Interviewer: A histidine on one strand of the target, a PhnB-like domain-containing protein, meets both CDR1 and CDR3 of our starting nanobody.

The target is: MAPLLNPYLNFDGNAREAMEYYKEVFGGDLNLHTFGEMGGGAGQEYADKIMHGMLTTPDGFTIMGSDGPPGMEYASGNNFAVSLSGEEEDTLRRYWEKLSDGGQVSVPLERQMWGDVFGMCTDRFGVPWMVNISTPQG

The starting binder is: EVQLVESGGGLVQTGGSLRLSCTASGSISGLVYIGWYRQVPGTQYELVAGISKGYYLIYEDSVKGRFTISRDNAKNTLYLQMNSLKPEDTGMYYCAGLNYLTNEVSWGQGTQVTVSS

Predicted complex (target, then binder):
Amino acid sequence: MAPLLNPYLNFDGNAREAMEYYKEVFGGDLNLHTFGEMGGGAGQEYADKIMHGMLTTPDGFTIMGSDGPPGMEYASGNNFAVSLSGEEEDTLRRYWEKLSDGGQVSVPLERQMWGDVFGMCTDRFGVPWMVNISTPQG
Amino acid sequence: EVQLVESGGGLVQTGGSLRLSCTASGSISGLVYIGWYRQVPGTQYELVAGISKGYYLIYEDSVKGRFTISRDNAKNTLYLQMNSLKPEDTGMYYCAGLNYLTNEVSWGQGTQVTVSS
Repeated sequence: MAPLLNPYLNFDGNAREAMEYYKEVFGGDLNLHTFGEMGGGAGQEYADKIMHGMLTTPDGFTIMGSDGPPGMEYASGNNFAVSLSGEEEDTLRRYWEKLSDGGQVSVPLERQMWGDVFGMCTDRFGVPWMVNISTPQG
Repeated sequence: EVQLVESGGGLVQTGGSLRLSCTASGSISGLVYIGWYRQVPGTQYELVAGISKGYYLIYEDSVKGRFTISRDNAKNTLYLQMNSLKPEDTGMYYCAGLNYLTNEVSWGQGTQVTVSS
């Protein structure tokens, strides 16, 4: 079996909200499994937290995510981004609009000196994104 | 497909101990989560204890300090050591696991634990 590469996103208790948001951004099939999976017992606080979630998008990529254990510190990293790229301008602009909505734009989505349209943002859940739209023919 | 088989249940008096085992037909290291659930007849299942991502240990509050979850990857076996058992621990105990890549859930058939007064 060939290796796979996909983002795995860690959340501090709000993974359901985040993964449902990414389904709204990208579409596709979202499967969430909670720690209480077979039905939560009343009063089990972490039973509703996400043990493992998987979004498979129509464009053929995968985003996974989960909630970490209680008390784990979460810090934003500035040494990575999830990059969306391609030639499908309308699709990539729709992704950008949804990802940047409620987040922070660090580089506006605009044509750059290398010729592509490029932008960078951090979404409302703290995940850093890049979008690059290439010209189909040059 | 991973098949899970539980064993070690039985009848025990209050204050006693049992050790449950869950043996997998495939490697349990491919499971992003594996854990124990229990069901009192006529109720919903509840999480008892789990191991997430190979190292995050999770315990239901009422079993903390009494139950210990562990695994032996070489034997493809998950354990639940149950000490200081109480009548409210009575139920059918199930092992369940989630495959990281396929997102497929596997369940065992269950083993009965009965704690008498």

How should we read the results?

Designer: Every structure and outcome is computed, with no measured affinity behind it. Numbering runs sequentially along each chain, not by an antibody scheme. Replacements are always in the binder, and each candidate is compared with the reference, the best design so far.

Interviewer: What comes of Tyr33 to Phe, Gly54 to Asp and Ile58 to Met?

Designer: Tyr33 rests on target Phe35 and Met51, Ile58 on Phe35 and Tyr46, and Gly54 has no steady partner. Computed binding goes up, making this the reference. The pose shifts: Phe33 meets target Met38 and Met51, Met58 grazes Phe35 and Gly40, and Asp54 stays free. Binder Tyr37 moves its hydrogen bond from the backbone of target Phe35 to that of Met38. Methionines plausibly suit the less polar ring, though no replacement is isolated.

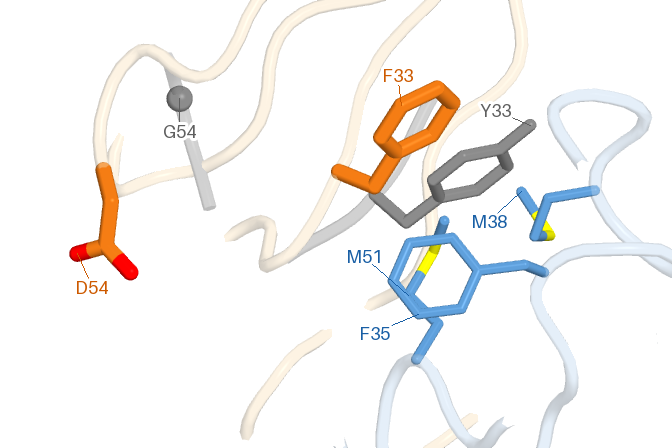
Tyr33 to Phe and Gly54 to Asp, old side chains gray and new ones orange, with target Phe35, Met38 and Met51 in blue. The close-ups each come from a single predicted structure, whose polar contacts are dashed; the text follows the consensus of the predictions, so the two can differ.

Interviewer: And Leu98 to Ser with Leu101 to Ile?

Designer: Leu98 lies against target His33 and His52, while Leu101 brushes Met1, Leu4 and Met54. This scores below the reference. In a shifted pose, Ser98 meets target Met51 instead, and Ile101 remains peripheral. Serine may be too small and polar to cover the histidine rings.

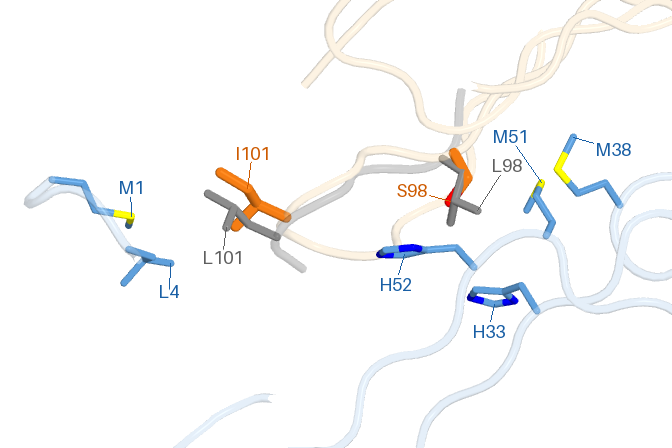
Leu98 to Ser and Leu101 to Ile, with target Leu4, His33, Met51 and His52.

Interviewer: What about Tyr56 to Lys and Met58 to Arg?

Designer: Tyr56 sits on target Pro69 and Pro70; Met58 grazes Phe35 and Gly40. The pair is predicted to impair binding. Lys56 keeps only Pro69, and Arg58 skims target Gly40 and Gln44. Aromatic rings stack well on proline, so losing one may matter.

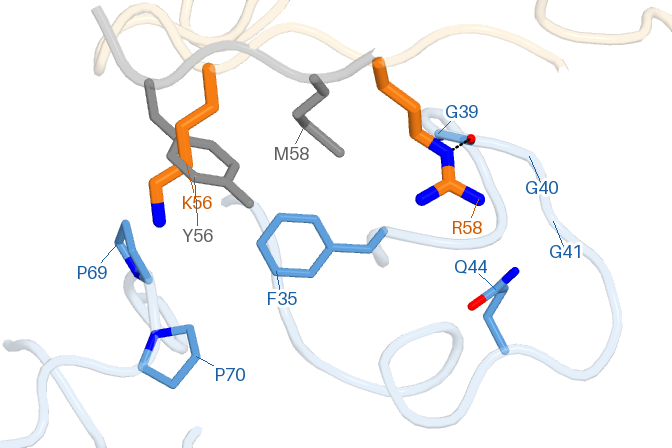
Met58 to Arg and Tyr56 to Lys, with target Gly40, Gln44, Pro69 and Pro70.

Interviewer: Thr102 to Met with Asn103 to Trp?

Designer: Thr102 brushes target Met54. Asn103 leans on it and hydrogen-bonds with target Asn31 and His33. Computed binding goes down sharply, and no reliable pose emerges. Bulky tryptophan may disrupt that close polar pairing.

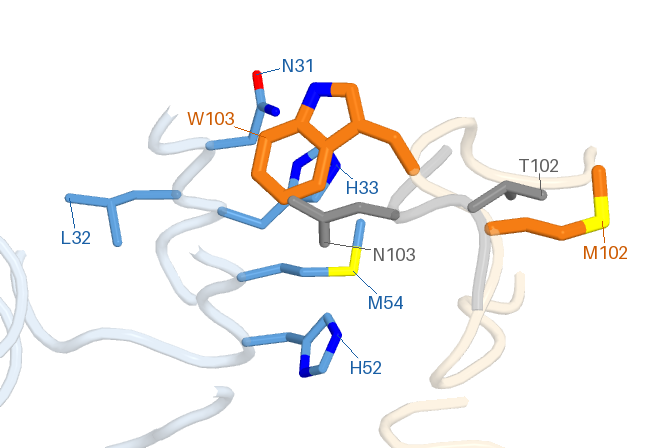
Asn103 to Trp and Thr102 to Met, with target Asn31, His33 and Met54.

Interviewer: How do Tyr56 to Gln and Leu98 to His fare?

Designer: Tyr56 covers the target's two prolines, Leu98 its two histidines. The candidate scores far below the reference and cannot be placed confidently. Making two packing residues more polar at once is a plausible cause.

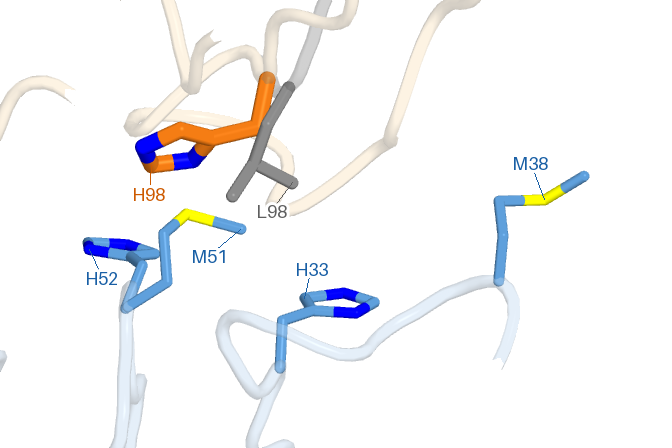
Leu98 to His, with target His33, Met38, Met51 and His52.

Interviewer: And Leu98 to Gln alone?

Designer: Again the leucine touches target His33 and His52. Its replacement is predicted to destabilize the complex. Gln98 only skims target His33, Met38 and Met51, while binder Asn103 loses its hydrogen bonds and its contact with target Met54. Leucine's nonpolar bulk probably helps seat the surrounding loop.

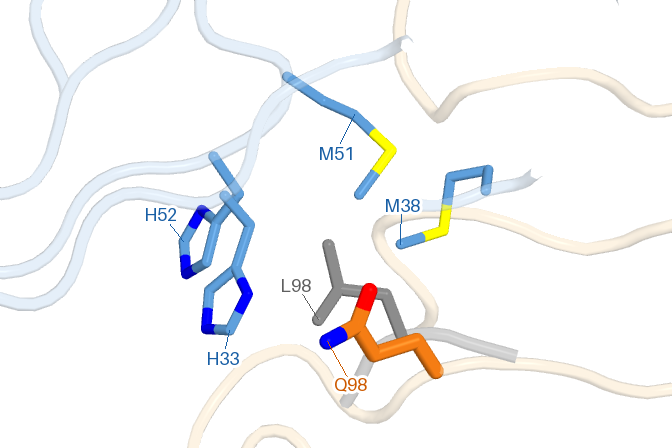
Leu98 to Gln, with target His33, Met38, Met51 and His52.

Interviewer: What does Tyr100 to Lys do?

Designer: Tyr100 nestles against target Tyr8, His52 and Met64, with a backbone hydrogen bond to His52. Lysine is predicted to improve binding and is carried forward. It keeps all those contacts, though binder Leu98 loses target His52. Its flexible hydrocarbon stem may fit more easily than a ring, but the contacts don't explain the gain.

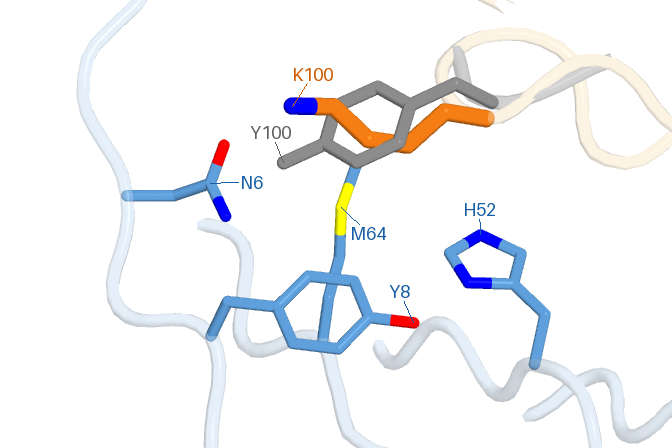
Tyr100 to Lys, with target Tyr8, His52 and Met64.

Interviewer: Take Val32 to Asn, Asp54 to Val and Val105 to Tyr.

Designer: Val32 touches target His52, Asp54 grazes Pro69 and Met72, and Val105 rests on Met38. Computed binding drops steeply, leaving no trustworthy pose. Added polarity at 32 or bulk at 105 could spoil small nonpolar contacts, but the three effects are inseparable.

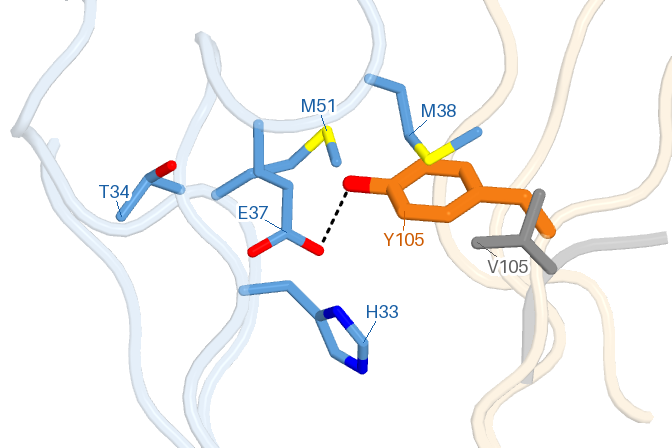
Val105 to Tyr, with target His33, Glu37 and Met38.

Interviewer: What of Val32 to Thr, Tyr56 to Ile and Lys100 to Ile?

Designer: On the target, Val32 meets His52, Tyr56 the prolines, and Lys100 Tyr8, His52 and Met64. This scores far below the reference. Thr32 retains its partner, Ile56 trades target Pro70 for Phe35, and Ile100 loses Met64. The short, branched isoleucines may lack the necessary reach.

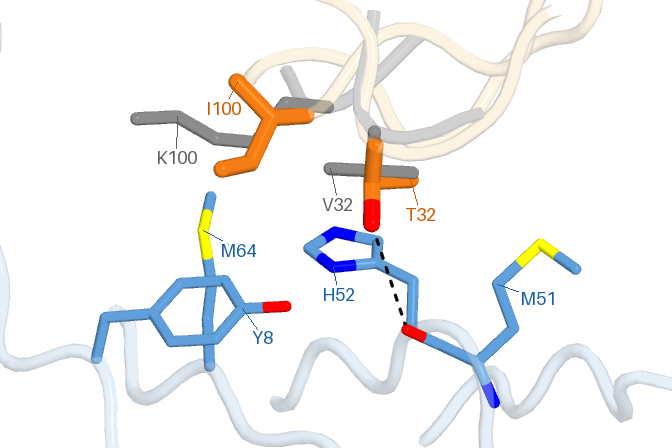
Lys100 to Ile and Val32 to Thr, with target Tyr8, His52 and Met64.

Interviewer: Tyr56 to Ser with Leu101 to Glu?

Designer: Tyr56 covers the prolines, and Leu101 brushes target Leu4, Met54 and Met64. The pair is predicted to destabilize the complex greatly, and the pose is uncertain. Removing a ring while putting charge beside nonpolar residues could account for it.

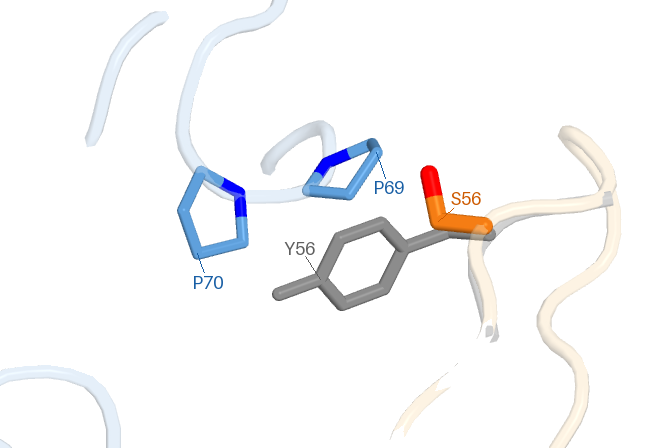
Tyr56 to Ser, laid onto the reference's pose, with target Pro69 and Pro70.

Interviewer: And Tyr56 to Ser with Leu98 to Gly?

Designer: Tyr56 has the same prolines, and Leu98 rests on target His33. Computed binding goes far down, with no dependable placement. Both replacements remove packing surface, and glycine may also loosen CDR3.

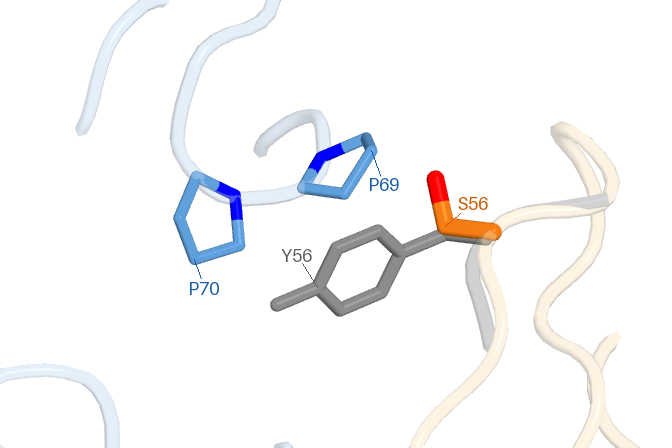
Tyr56 to Ser in this candidate, overlaid on the reference's pose beside target Pro69 and Pro70.

Interviewer: How about Ser52 to Arg and Lys100 to Tyr?

Designer: Binder Ser52 has no steady partner; Lys100 meets target Tyr8, His52 and Met64. The candidate scores below the reference. Tyr100 keeps those contacts, and Arg52 hydrogen-bonds to target Ser66 and the backbones of Met51 and Asp67. But the pose shifts, and binder Tyr37 loses its bond to target Met38. The new bonds apparently cannot offset that shift and the lysine's removal.

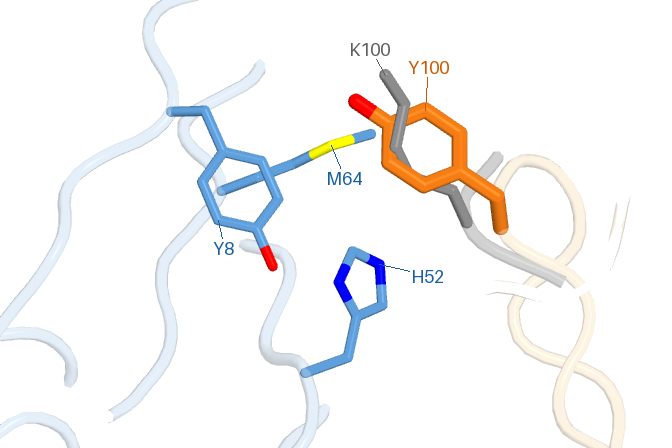
Lys100 to Tyr, with target Tyr8, His52 and Met64.

Interviewer: Leu101 to Phe with Asn103 to Ser?

Designer: Leu101 skims target Leu4, Met54 and Met64, while Asn103 bonds with Asn31 and His33 and touches Met54. Computed binding is essentially unchanged, so the reference stays. Phe101 settles on target Leu4; Ser103 touches Asn31 and preserves the His33 bonds. Another small polar residue seems acceptable at 103, although opposing effects could cancel.

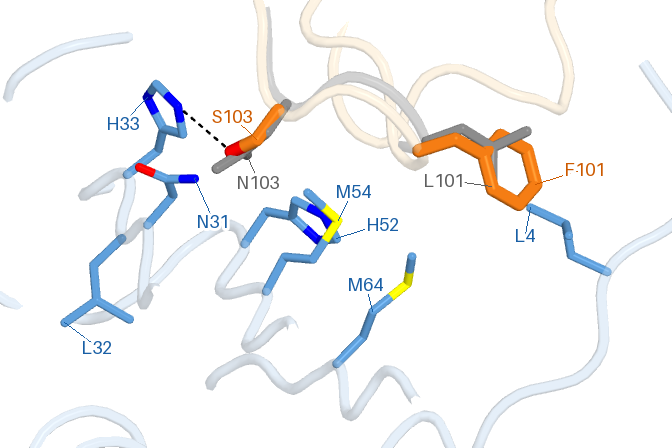
Asn103 to Ser and Leu101 to Phe, with target Leu4, Asn31, His33 and Met54.

Interviewer: What about Leu31 to Phe and Leu101 to Asn?

Designer: Binder Leu31 makes no lasting contact, and Leu101 has only those glancing ones. This scores above the reference and takes its place. Asn101 rests on target Leu4, while Phe31 remains unengaged. A partly exposed position 101 might suit a polar residue, but either replacement could be responsible.

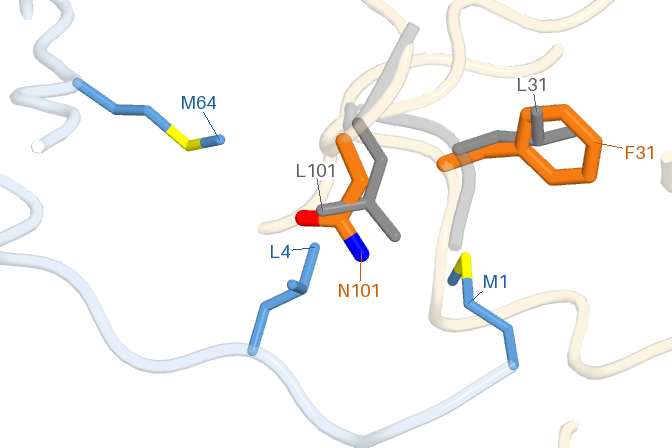
Leu101 to Asn and Leu31 to Phe, with target Met1, Leu4 and Met64.

Interviewer: And Ser52 to Thr with Glu104 to Lys?

Designer: Neither old residue touches the target consistently. Computed binding goes up, and both replacements join the reference. Thr52 grazes target Phe35, and Lys104 finds no steady partner. The extra methyl or the reversed charge might help; the contacts reveal little.

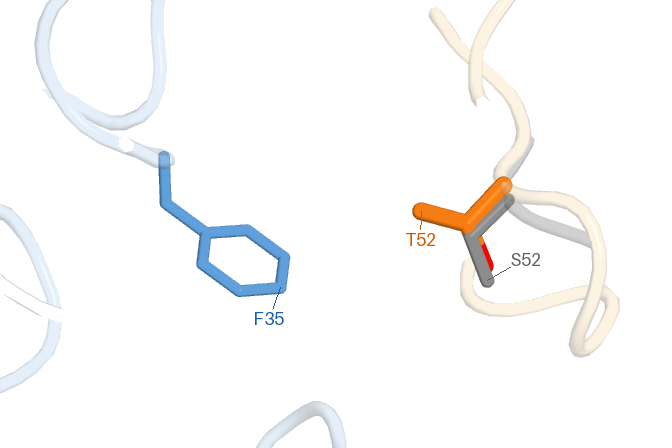
Ser52 to Thr, with target Phe35.

Interviewer: Consider Phe33 to Ile, Thr52 to Glu and Asp54 to Trp.

Designer: Phe33 lies on target Met38 and Met51, Thr52 grazes Phe35, and Asp54 now rests on Pro69 and Met72. These are predicted to impair binding severely. Ile33 keeps both methionines, Glu52 presses on target Phe35 and Met51, and Trp54 loses steady contact. Charge against a nonpolar patch may be costly, as may the lost loop contacts.

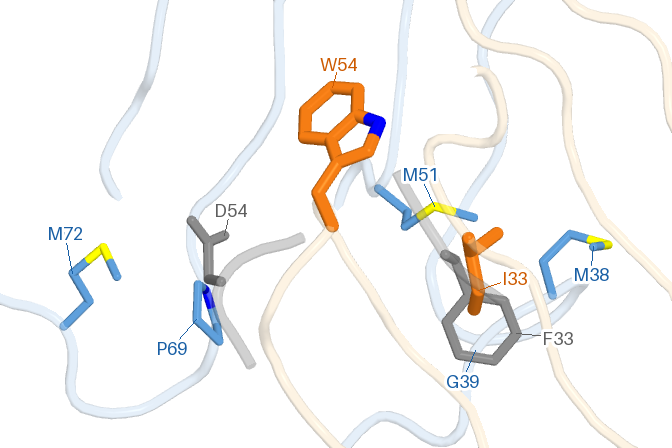
Phe33 to Ile and Asp54 to Trp, with target Met38, Met51, Pro69 and Met72.

Interviewer: Phe33 to Tyr, Leu98 to Asp and Asn101 to Ser?

Designer: On the target, Phe33 meets Met38 and Met51, Leu98 meets His33, and Asn101 meets Leu4. The candidate scores far below the reference, without a credible pose. Aspartate at 98 is my suspect, given what glutamine alone does there.

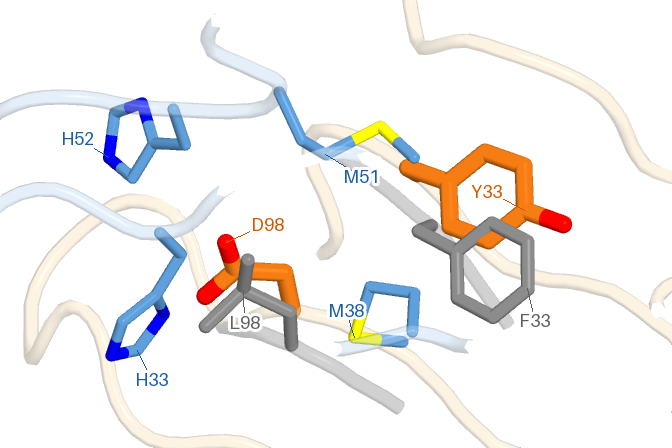
Leu98 to Asp and Phe33 to Tyr, with target His33, Met38 and Met51.

Interviewer: What happens with Phe33 to Tyr, Met58 to Ile and Lys100 to Arg?

Designer: Phe33 has its methionines, Met58 brushes target Phe35, Gly39, Gly40 and Met51, and Lys100 meets Tyr8, His52 and Met64. Computed binding goes down. Tyr33 adds a hydrogen bond to the backbone of target Met38, and Ile58 rests on Gly40, but Arg100 loses Tyr8. Arginine's broad tip may fit less well, though the two reversions could contribute.

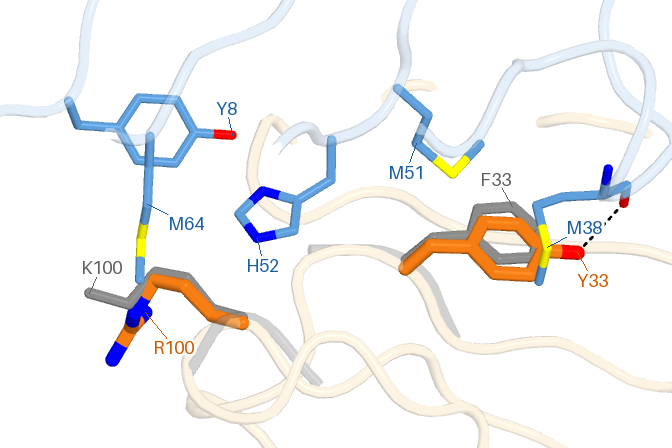
Lys100 to Arg and Phe33 to Tyr, with target Tyr8, Met38, His52 and Met64.

Interviewer: Which design is best overall?

Designer: The one combining Leu31 to Phe, Tyr33 to Phe, Ser52 to Thr, Gly54 to Asp, Ile58 to Met, Tyr100 to Lys, Leu101 to Asn and Glu104 to Lys. Its computed binding is far above the start's, and its interface is confidently predicted.

Its sequence is: EVQLVESGGGLVQTGGSLRLSCTASGSISGFVFIGWYRQVPGTQYELVAGITKDYYLMYEDSVKGRFTISRDNAKNTLYLQMNSLKPEDTGMYYCAGLNKNTNKVSWGQGTQVTVSS

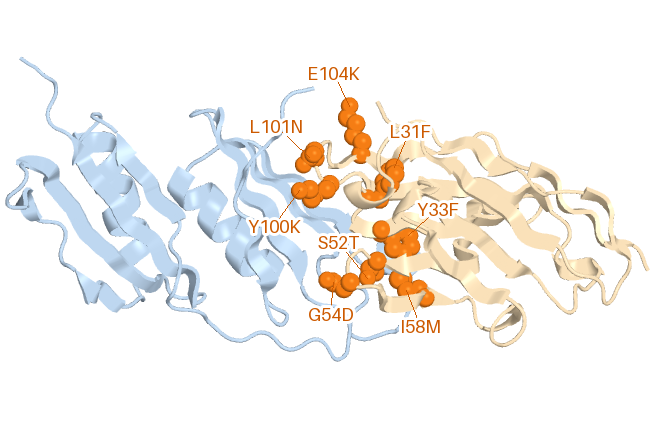
The final complex, target pale blue and binder pale orange, with side chains that differ from the start as orange spheres.

Interviewer: So what does this target want from a binder?

Designer: The predictions favor a CDR3 fitted against the target's strands. That means leucine at 98 on target His33, lysine at 100 across target Tyr8, His52 and Met64, and a small polar residue at 103 bonding to target His33. Only the preferences at 98 and 100 rest on single replacements.

Around these, they favor phenylalanine at 33 against target Met38 and Met51, and tyrosine at 56 over target Pro69 and Pro70, with binder Asp54 alongside. Compact valines at 32 and 105 cover target His52 and Met38, and binder Tyr37 bonds to the latter's backbone. Position 101 accepts varied side chains.

They disfavor polar or tiny residues at 98, and combinations that remove the ring at 56, crowd 103 or 105, or put charge at binder position 52. Extra hydrogen bonds are no guarantee of better computed binding when existing packing is disturbed.